A methionine on a helix of the target, a PadR family transcriptional regulator, lay among leucines and aromatic rings from a 93-residue helical minibinder. Variants of that binder were each compared with the best design so far. Nothing was tested at the bench: all structures and effects on binding were computed.

Target sequence: MKKYNHTTYAILGILTTECRTGYAIKQLIDQSLNHFWKISYGQIYPTLKLIVEEELASVQTLSEKGKPERNEYFLTDKGIAVLKNWLETPIKQIPVERNEVLLKLFFGRHQSKENTLLQLEDYQQRLEERYQLYQNIEKMITSTPHNTEDVTYWLFTLDYGKRVTIAAIEWCDATKEHFIKGGSV

Starting binder sequence: SGDDELDAEVAAFLREQGLTEEQVRYYLEFARGLREQDFVEANRALQQAYDNYQRAAEEARRTGSEEALEALSRAIKLLLFIFFVGLAYMISQ

This is the structural model for those sequences.
Amino acid sequence: MKKYNHTTYAILGILTTECRTGYAIKQLIDQSLNHFWKISYGQIYPTLKLIVEEELASVQTLSEKGKPERNEYFLTDKGIAVLKNWLETPIKQIPVERNEVLLKLFFGRHQSKENTLLQLEDYQQRLEERYQLYQNIEKMITSTPHNTEDVTYWLFTLDYGKRVTIAAIEWCDATKEHFIKGGSV
Amino acid sequence: SGDDELDAEVAAFLREQGLTEEQVRYYLEFARGLREQDFVEANRALQQAYDNYQRAAEEARRTGSEEALEALSRAIKLLLFIFFVGLAYMISQ
């Protein structure tokens, strides 16, 4: 079985959704996936070319009067099989998290306690805003008429984001209380 | 800039999907809010898109006209695009 790089599998997965144009894929990669899956922005179109060359997807060019020309990509049976084989491959390691707040806290004895507290307060404020966004996205999709099985799985991943965010907020509170109450090390 | 070119491509795609200029703005403001981690602005754009849906849904219930049903369909499509980009952002965190 030929193995592809992670960018290929990520794009194959994206193509199972309604995100079929080069723009939609660029938006997803540019906004979010580069840091998680180490997807190079410059690899998006070469990877789409590879996917078509390997017959994992077909491409259809849409040209309409007064509108920009665009390519739409559609998974083939071979592309679906490659994606399914990859999904069935076990995950063997916990994903790596990079958190600059934790890194600075780890070396925190080299700065003032006041600056550490400010860093925690700033982080918590952004986390609270992010949590509210996730809640509002969830309320929006659950109150909108739709009937796709994909939404159920997407809601599982949103639920993870909410739970991780609230846990980080609670950690911020507990850690700040240590500095406020003059707690022991 | 690269962000302006990307936004122009997005706007063209969304217009091809039948979205109004107002709806295109809501999407772009939401996506930009995510890019900049301005969650307050992303939430405001989300609420505007949802309010747009609510008005379309009320009009469709009231009249049942073909025009009202088409407007409702476009508003639902906008919300799905917003949900997808929000989800993609969340997965990358």

The first candidate, L46F in binder helix 3, was predicted to weaken binding. Leucine had rested against target N136, I137 and that methionine, M140. Phenylalanine lost I137, suggesting that a flat ring fitted this surface less well than a branched chain.

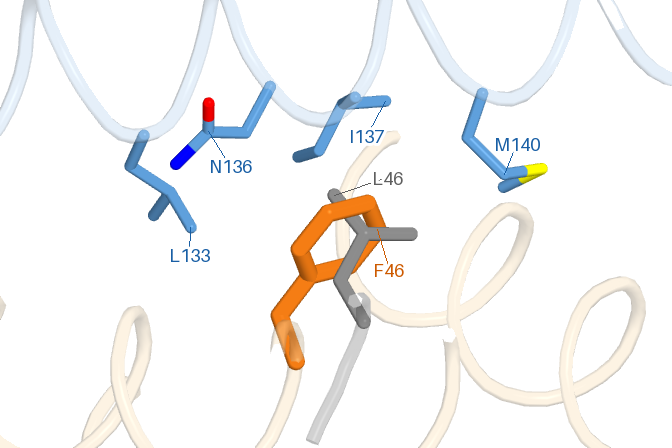
L46F near target L133, N136, I137 and M140, with the old side chain gray, the new one orange and the target blue. Only one of the repeated predictions is pictured each time, with dashes for its possible hydrogen bonds; a bond that most other predictions lack is treated as absent in the text.

Put simply, R35M in helix 2 made the modelled binder hold less tightly. Arginine had only grazed target Q31, and the methionine variant could not be placed reliably, so the contacts offered no explanation.

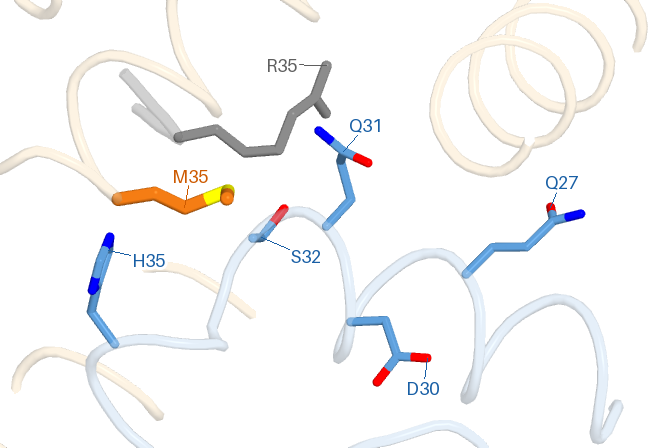
R35M with target Q27, D30, Q31, S32 and H35.

Weaker binding was computed for L34Y, also in helix 2. Leucine had scarcely reached target L133, whereas tyrosine lay against it and hydrogen-bonded to target Y134. However, binder F30 lost L133 and binder L79 lost target M140, so accommodating the ring may have cost more than it brought.

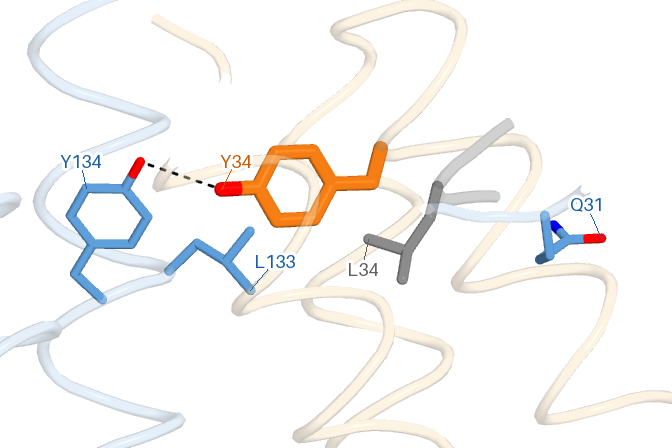
L34Y with target Q31, L133 and Y134.

Introducing S92L in helix 4 was expected to loosen binding. Both side chains met target F36, but the binder shifted, gaining some contacts while its F30 and A42 left target L133. The larger residue perhaps could not fit without moving its surroundings.

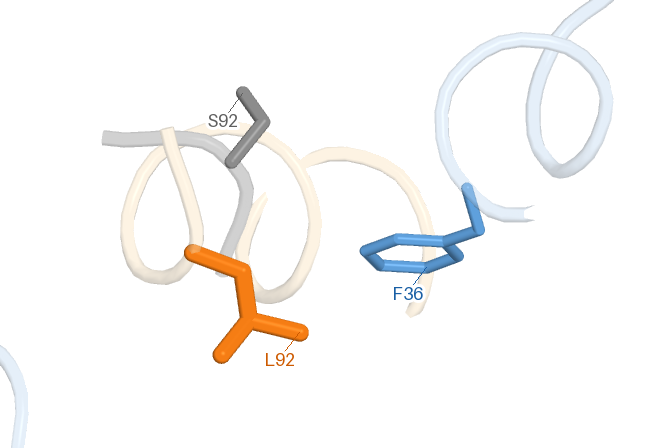
S92L beside target F36, with the old binder laid onto the new pose.

With I82V in helix 4, the binder was predicted to stick about as before. Isoleucine had merely brushed target M140, and the shorter valine made no lasting contact, so there was apparently little to lose. The substitution was not kept.

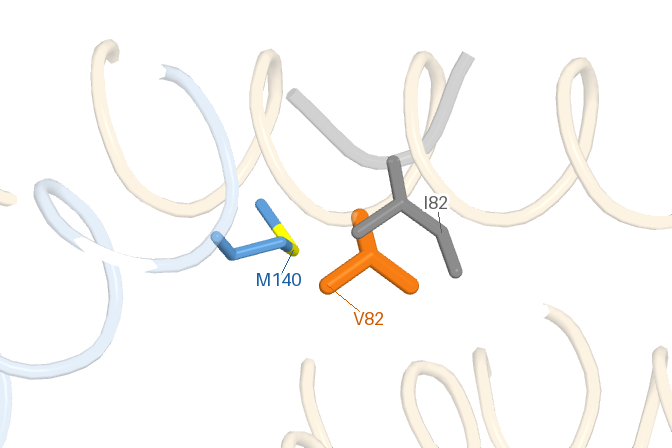
I82V beside target M140.

For L34A, the computed result was weaker binding. Alanine gave up leucine's faint contact with target L133. Since tyrosine had also fared worse, a medium-sized hydrophobic side chain seemed to suit this position, possibly by supporting the binder's own fold.

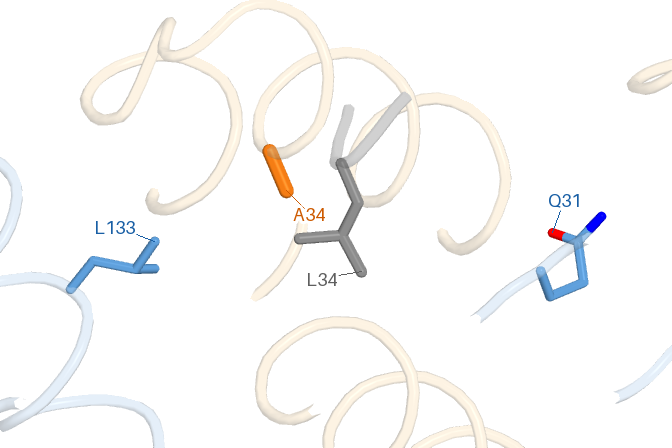
L34A with target Q31 and L133.

Adding F81Y to helix 4 was predicted to tighten binding, and this candidate became the best design so far. Neither ring touched the target consistently. Elsewhere, binder M90 gained target L158 while some packing on target L133 and M140 disappeared. Similar changes had accompanied losing candidates, so the contacts did not explain the gain.

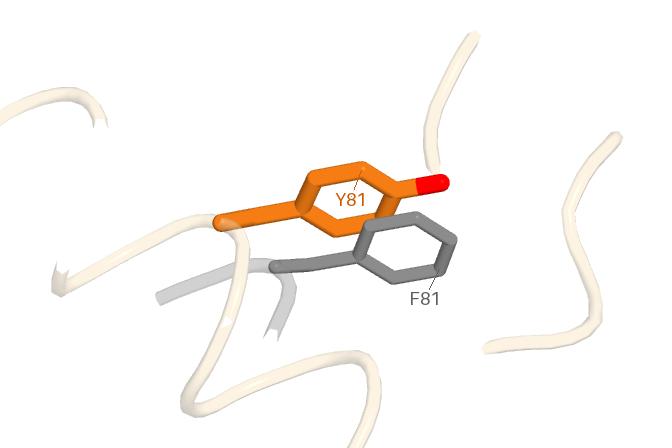
F81Y, with no target residue close enough to be drawn.

On the F81Y background, F39D in helix 3 made the modelled binder stick far less tightly. Phenylalanine had lain against target E129 and R130, whose charged tips sit on hydrocarbon stems that can support a ring. The aspartate variant had no dependable pose. Its short, negative side chain probably covered those stems poorly and may have repelled E129.

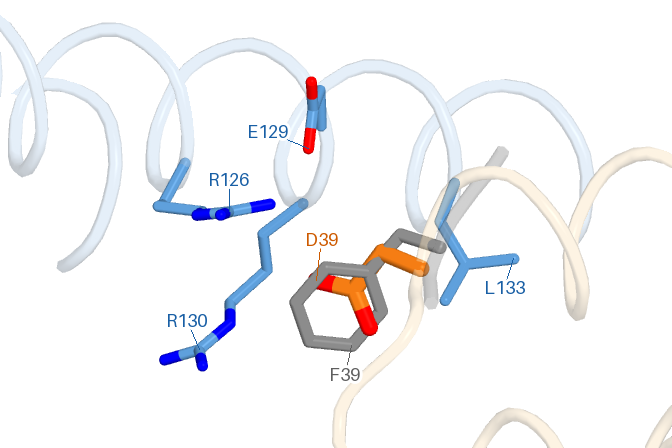
F39D with target R126, E129, R130 and L133.

Essentially unaltered binding was computed for E9W in helix 1. Glutamate had formed a salt bridge with target K26 but sat near the like charge of target D30. Tryptophan traded both for packing against target Q27 and D30, apparently an even exchange, and E9 stayed.

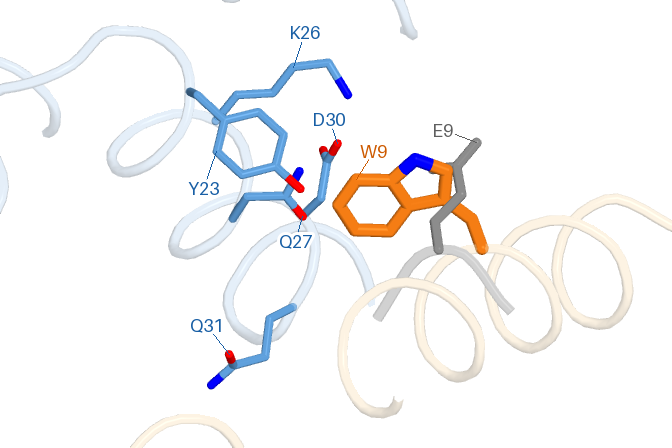
E9W with target Y23, K26, Q27, D30 and Q31.

Placing A42L in helix 3 was expected to weaken binding. Alanine had hardly reached target L133; leucine pressed against it, as binder F39 now did too. The added contact did not account for the loss, although crowding around L133 was one possibility.

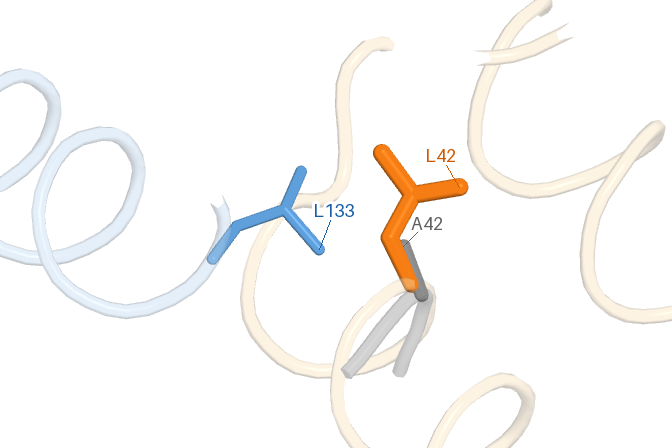
A42L beside target L133.

M90Y in helix 4 left the binder with a far looser predicted grip. Methionine had nestled against target Y134 and L158. Tyrosine found no stable partner, and the binder moved, making new contacts through helix 1. The rigid, polar-tipped ring was probably too bulky for the space that flexible methionine had filled.

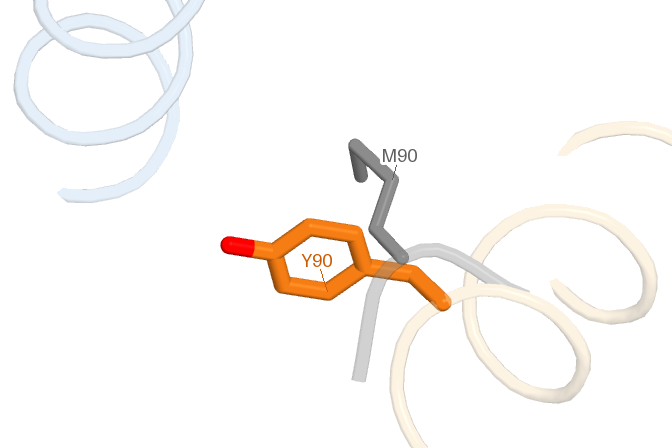
M90Y, with the old binder laid onto the new pose and no target residue close enough to be drawn.

The calculation for Q37Y, in the loop between helices 2 and 3, gave weaker binding. Glutamine and tyrosine both only skimmed target R126, and helix 4 actually gained contacts, leaving the cause unclear.

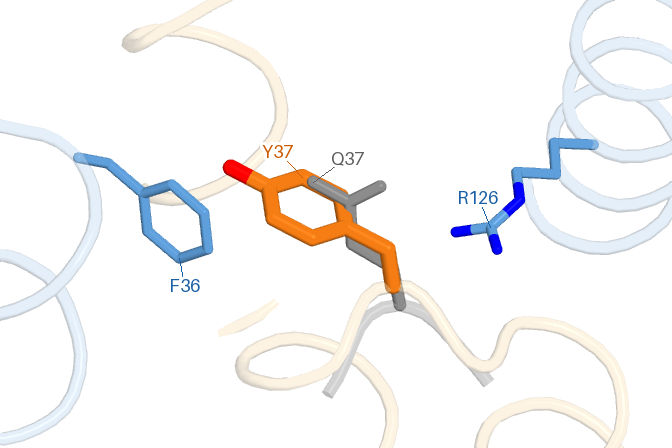
Q37Y with target F36 and R126.

Giving the binder F39E was predicted to make binding weaker. Glutamate preserved the packing on target E129 and R130, reached target L133 and formed a salt bridge with R130, but it also put negative charge beside E129. Its longer reach may explain why it cost less than aspartate, though it still did not replace the ring.

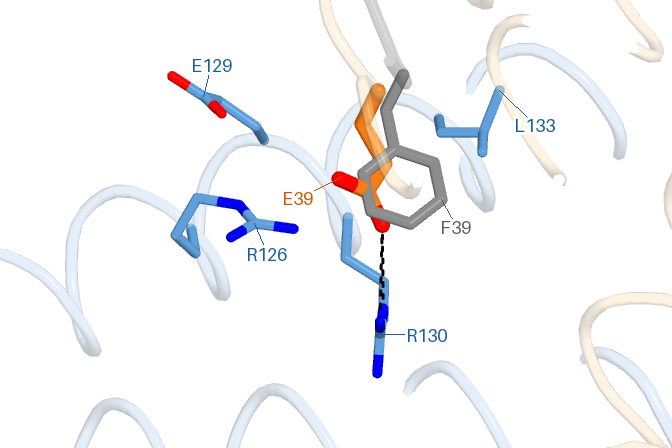
F39E with target R126, E129, R130 and L133.

In the model, N43H in helix 3 made the binder hold far less tightly. Asparagine had leaned on target L133 while hydrogen-bonding to target N136. Histidine retained a bond to N136 but lost L133, and binder Y50 lost its packing on target S143. The compact shape of the amide thus seemed to matter along with its hydrogen bond.

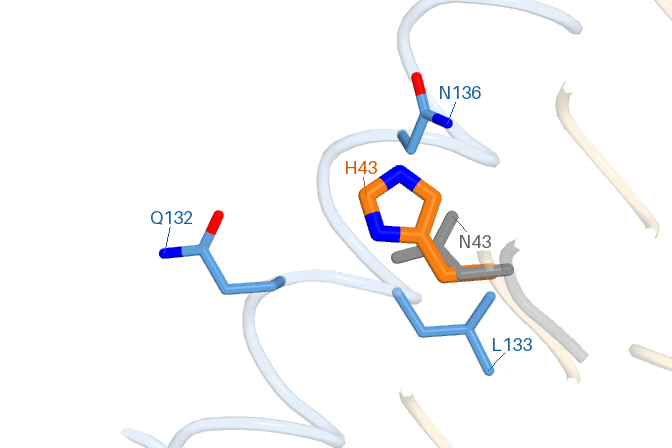
N43H with target Q132, L133 and N136.

Far tighter binding was computed for M90I, which joined F81Y in the best design so far. Isoleucine kept methionine's contacts with target Y134 and L158 and added T157. At a distance, binder D3 gained a salt bridge with target K38, while binder L6 and V10 met target H35 and D30, respectively. A compact, branched side chain plausibly seated the whole binder better, where tyrosine had displaced it.

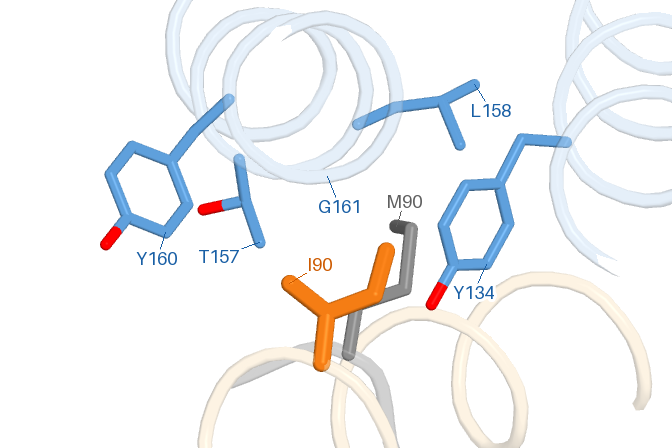
M90I with target Y134, T157, L158, Y160 and G161.

Adding R35L to that design was expected to make binding far weaker. By now arginine was hydrogen-bonded to target H35 and lay along both H35 and target F36. Leucine managed only a glancing contact with F36, the binder shifted, and its D3 salt bridge vanished. Together with R35M, this suggested a need for arginine's length and polar tip.

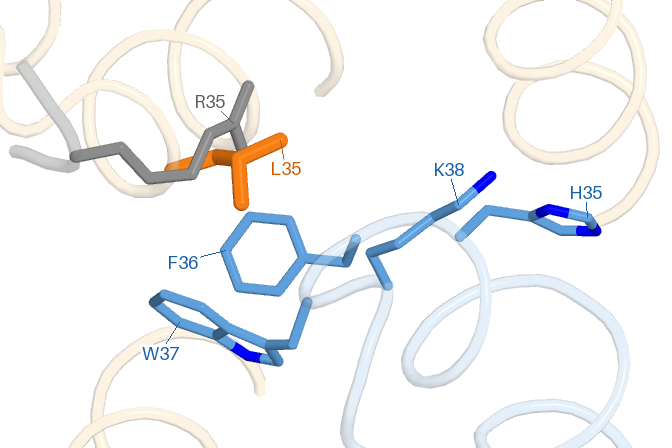
R35L with target H35, F36, W37 and K38.

Put simply, F39L was predicted to make the binder stick far less tightly. Phenylalanine now spanned target E129, R130 and L133, but leucine missed L133, as did binder A42. With both acidic replacements also unfavorable, the likely requirement was a broad aromatic surface, since hydrophobicity alone had not sufficed.

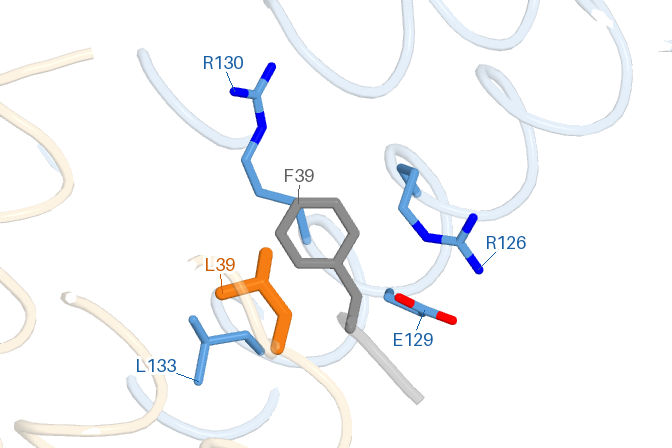
F39L with target R126, E129, R130 and L133.

For A88V in helix 4, computed binding was about the same. Alanine and valine both sat against target S32, L33 and F36, and gains and losses elsewhere appeared to cancel. The extra bulk was tolerated but not carried forward.

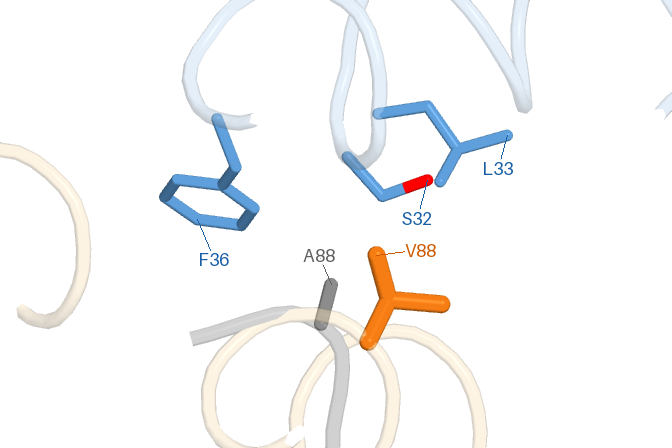
A88V with target S32, L33 and F36.

The best design overall carried F81Y and M90I, and its predicted binding was far better than that of the start. In its confidently modelled interface, binder Y81 had come to rest against target Q31.

Final binder sequence: SGDDELDAEVAAFLREQGLTEEQVRYYLEFARGLREQDFVEANRALQQAYDNYQRAAEEARRTGSEEALEALSRAIKLLLYIFFVGLAYIISQ

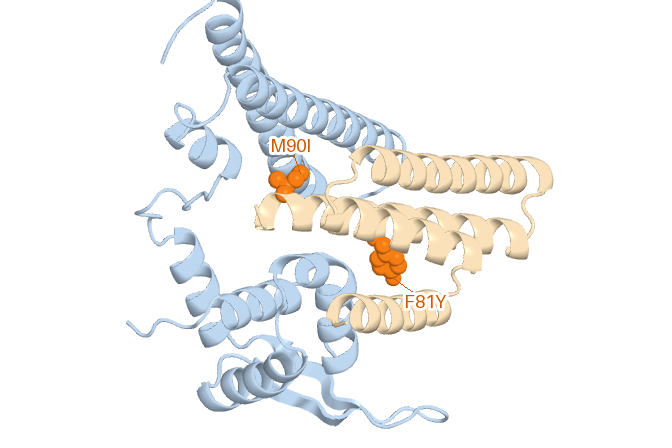
The whole final complex, with the target pale blue, the binder pale orange and the side chains changed by F81Y and M90I as orange spheres.

The predictions favored a binder that covered the target's hydrophobic helical surface with closely fitted side chains. On binder helix 3, that meant an aromatic ring at 39 across target E129, R130 and L133, a small amide at 43 bonded to target N136, and leucine at 46 against target I137 and M140. On helix 4, it meant branched isoleucine at 90 against target Y134, T157 and L158, small serine at 92 and, for less clear reasons, tyrosine at 81. On helix 2, it meant leucine at 34 and arginine at 35, beside target H35 and F36.

Binder positions 9, 82 and 88 tolerated the substitutions tried. The changes to avoid, by these predictions, were acidic or smaller side chains at 39, hydrophobic replacements at 35, trimming at 34, and added bulk at 34, 37, 42, 43, 46, 90 or 92, even where that bulk created new contacts.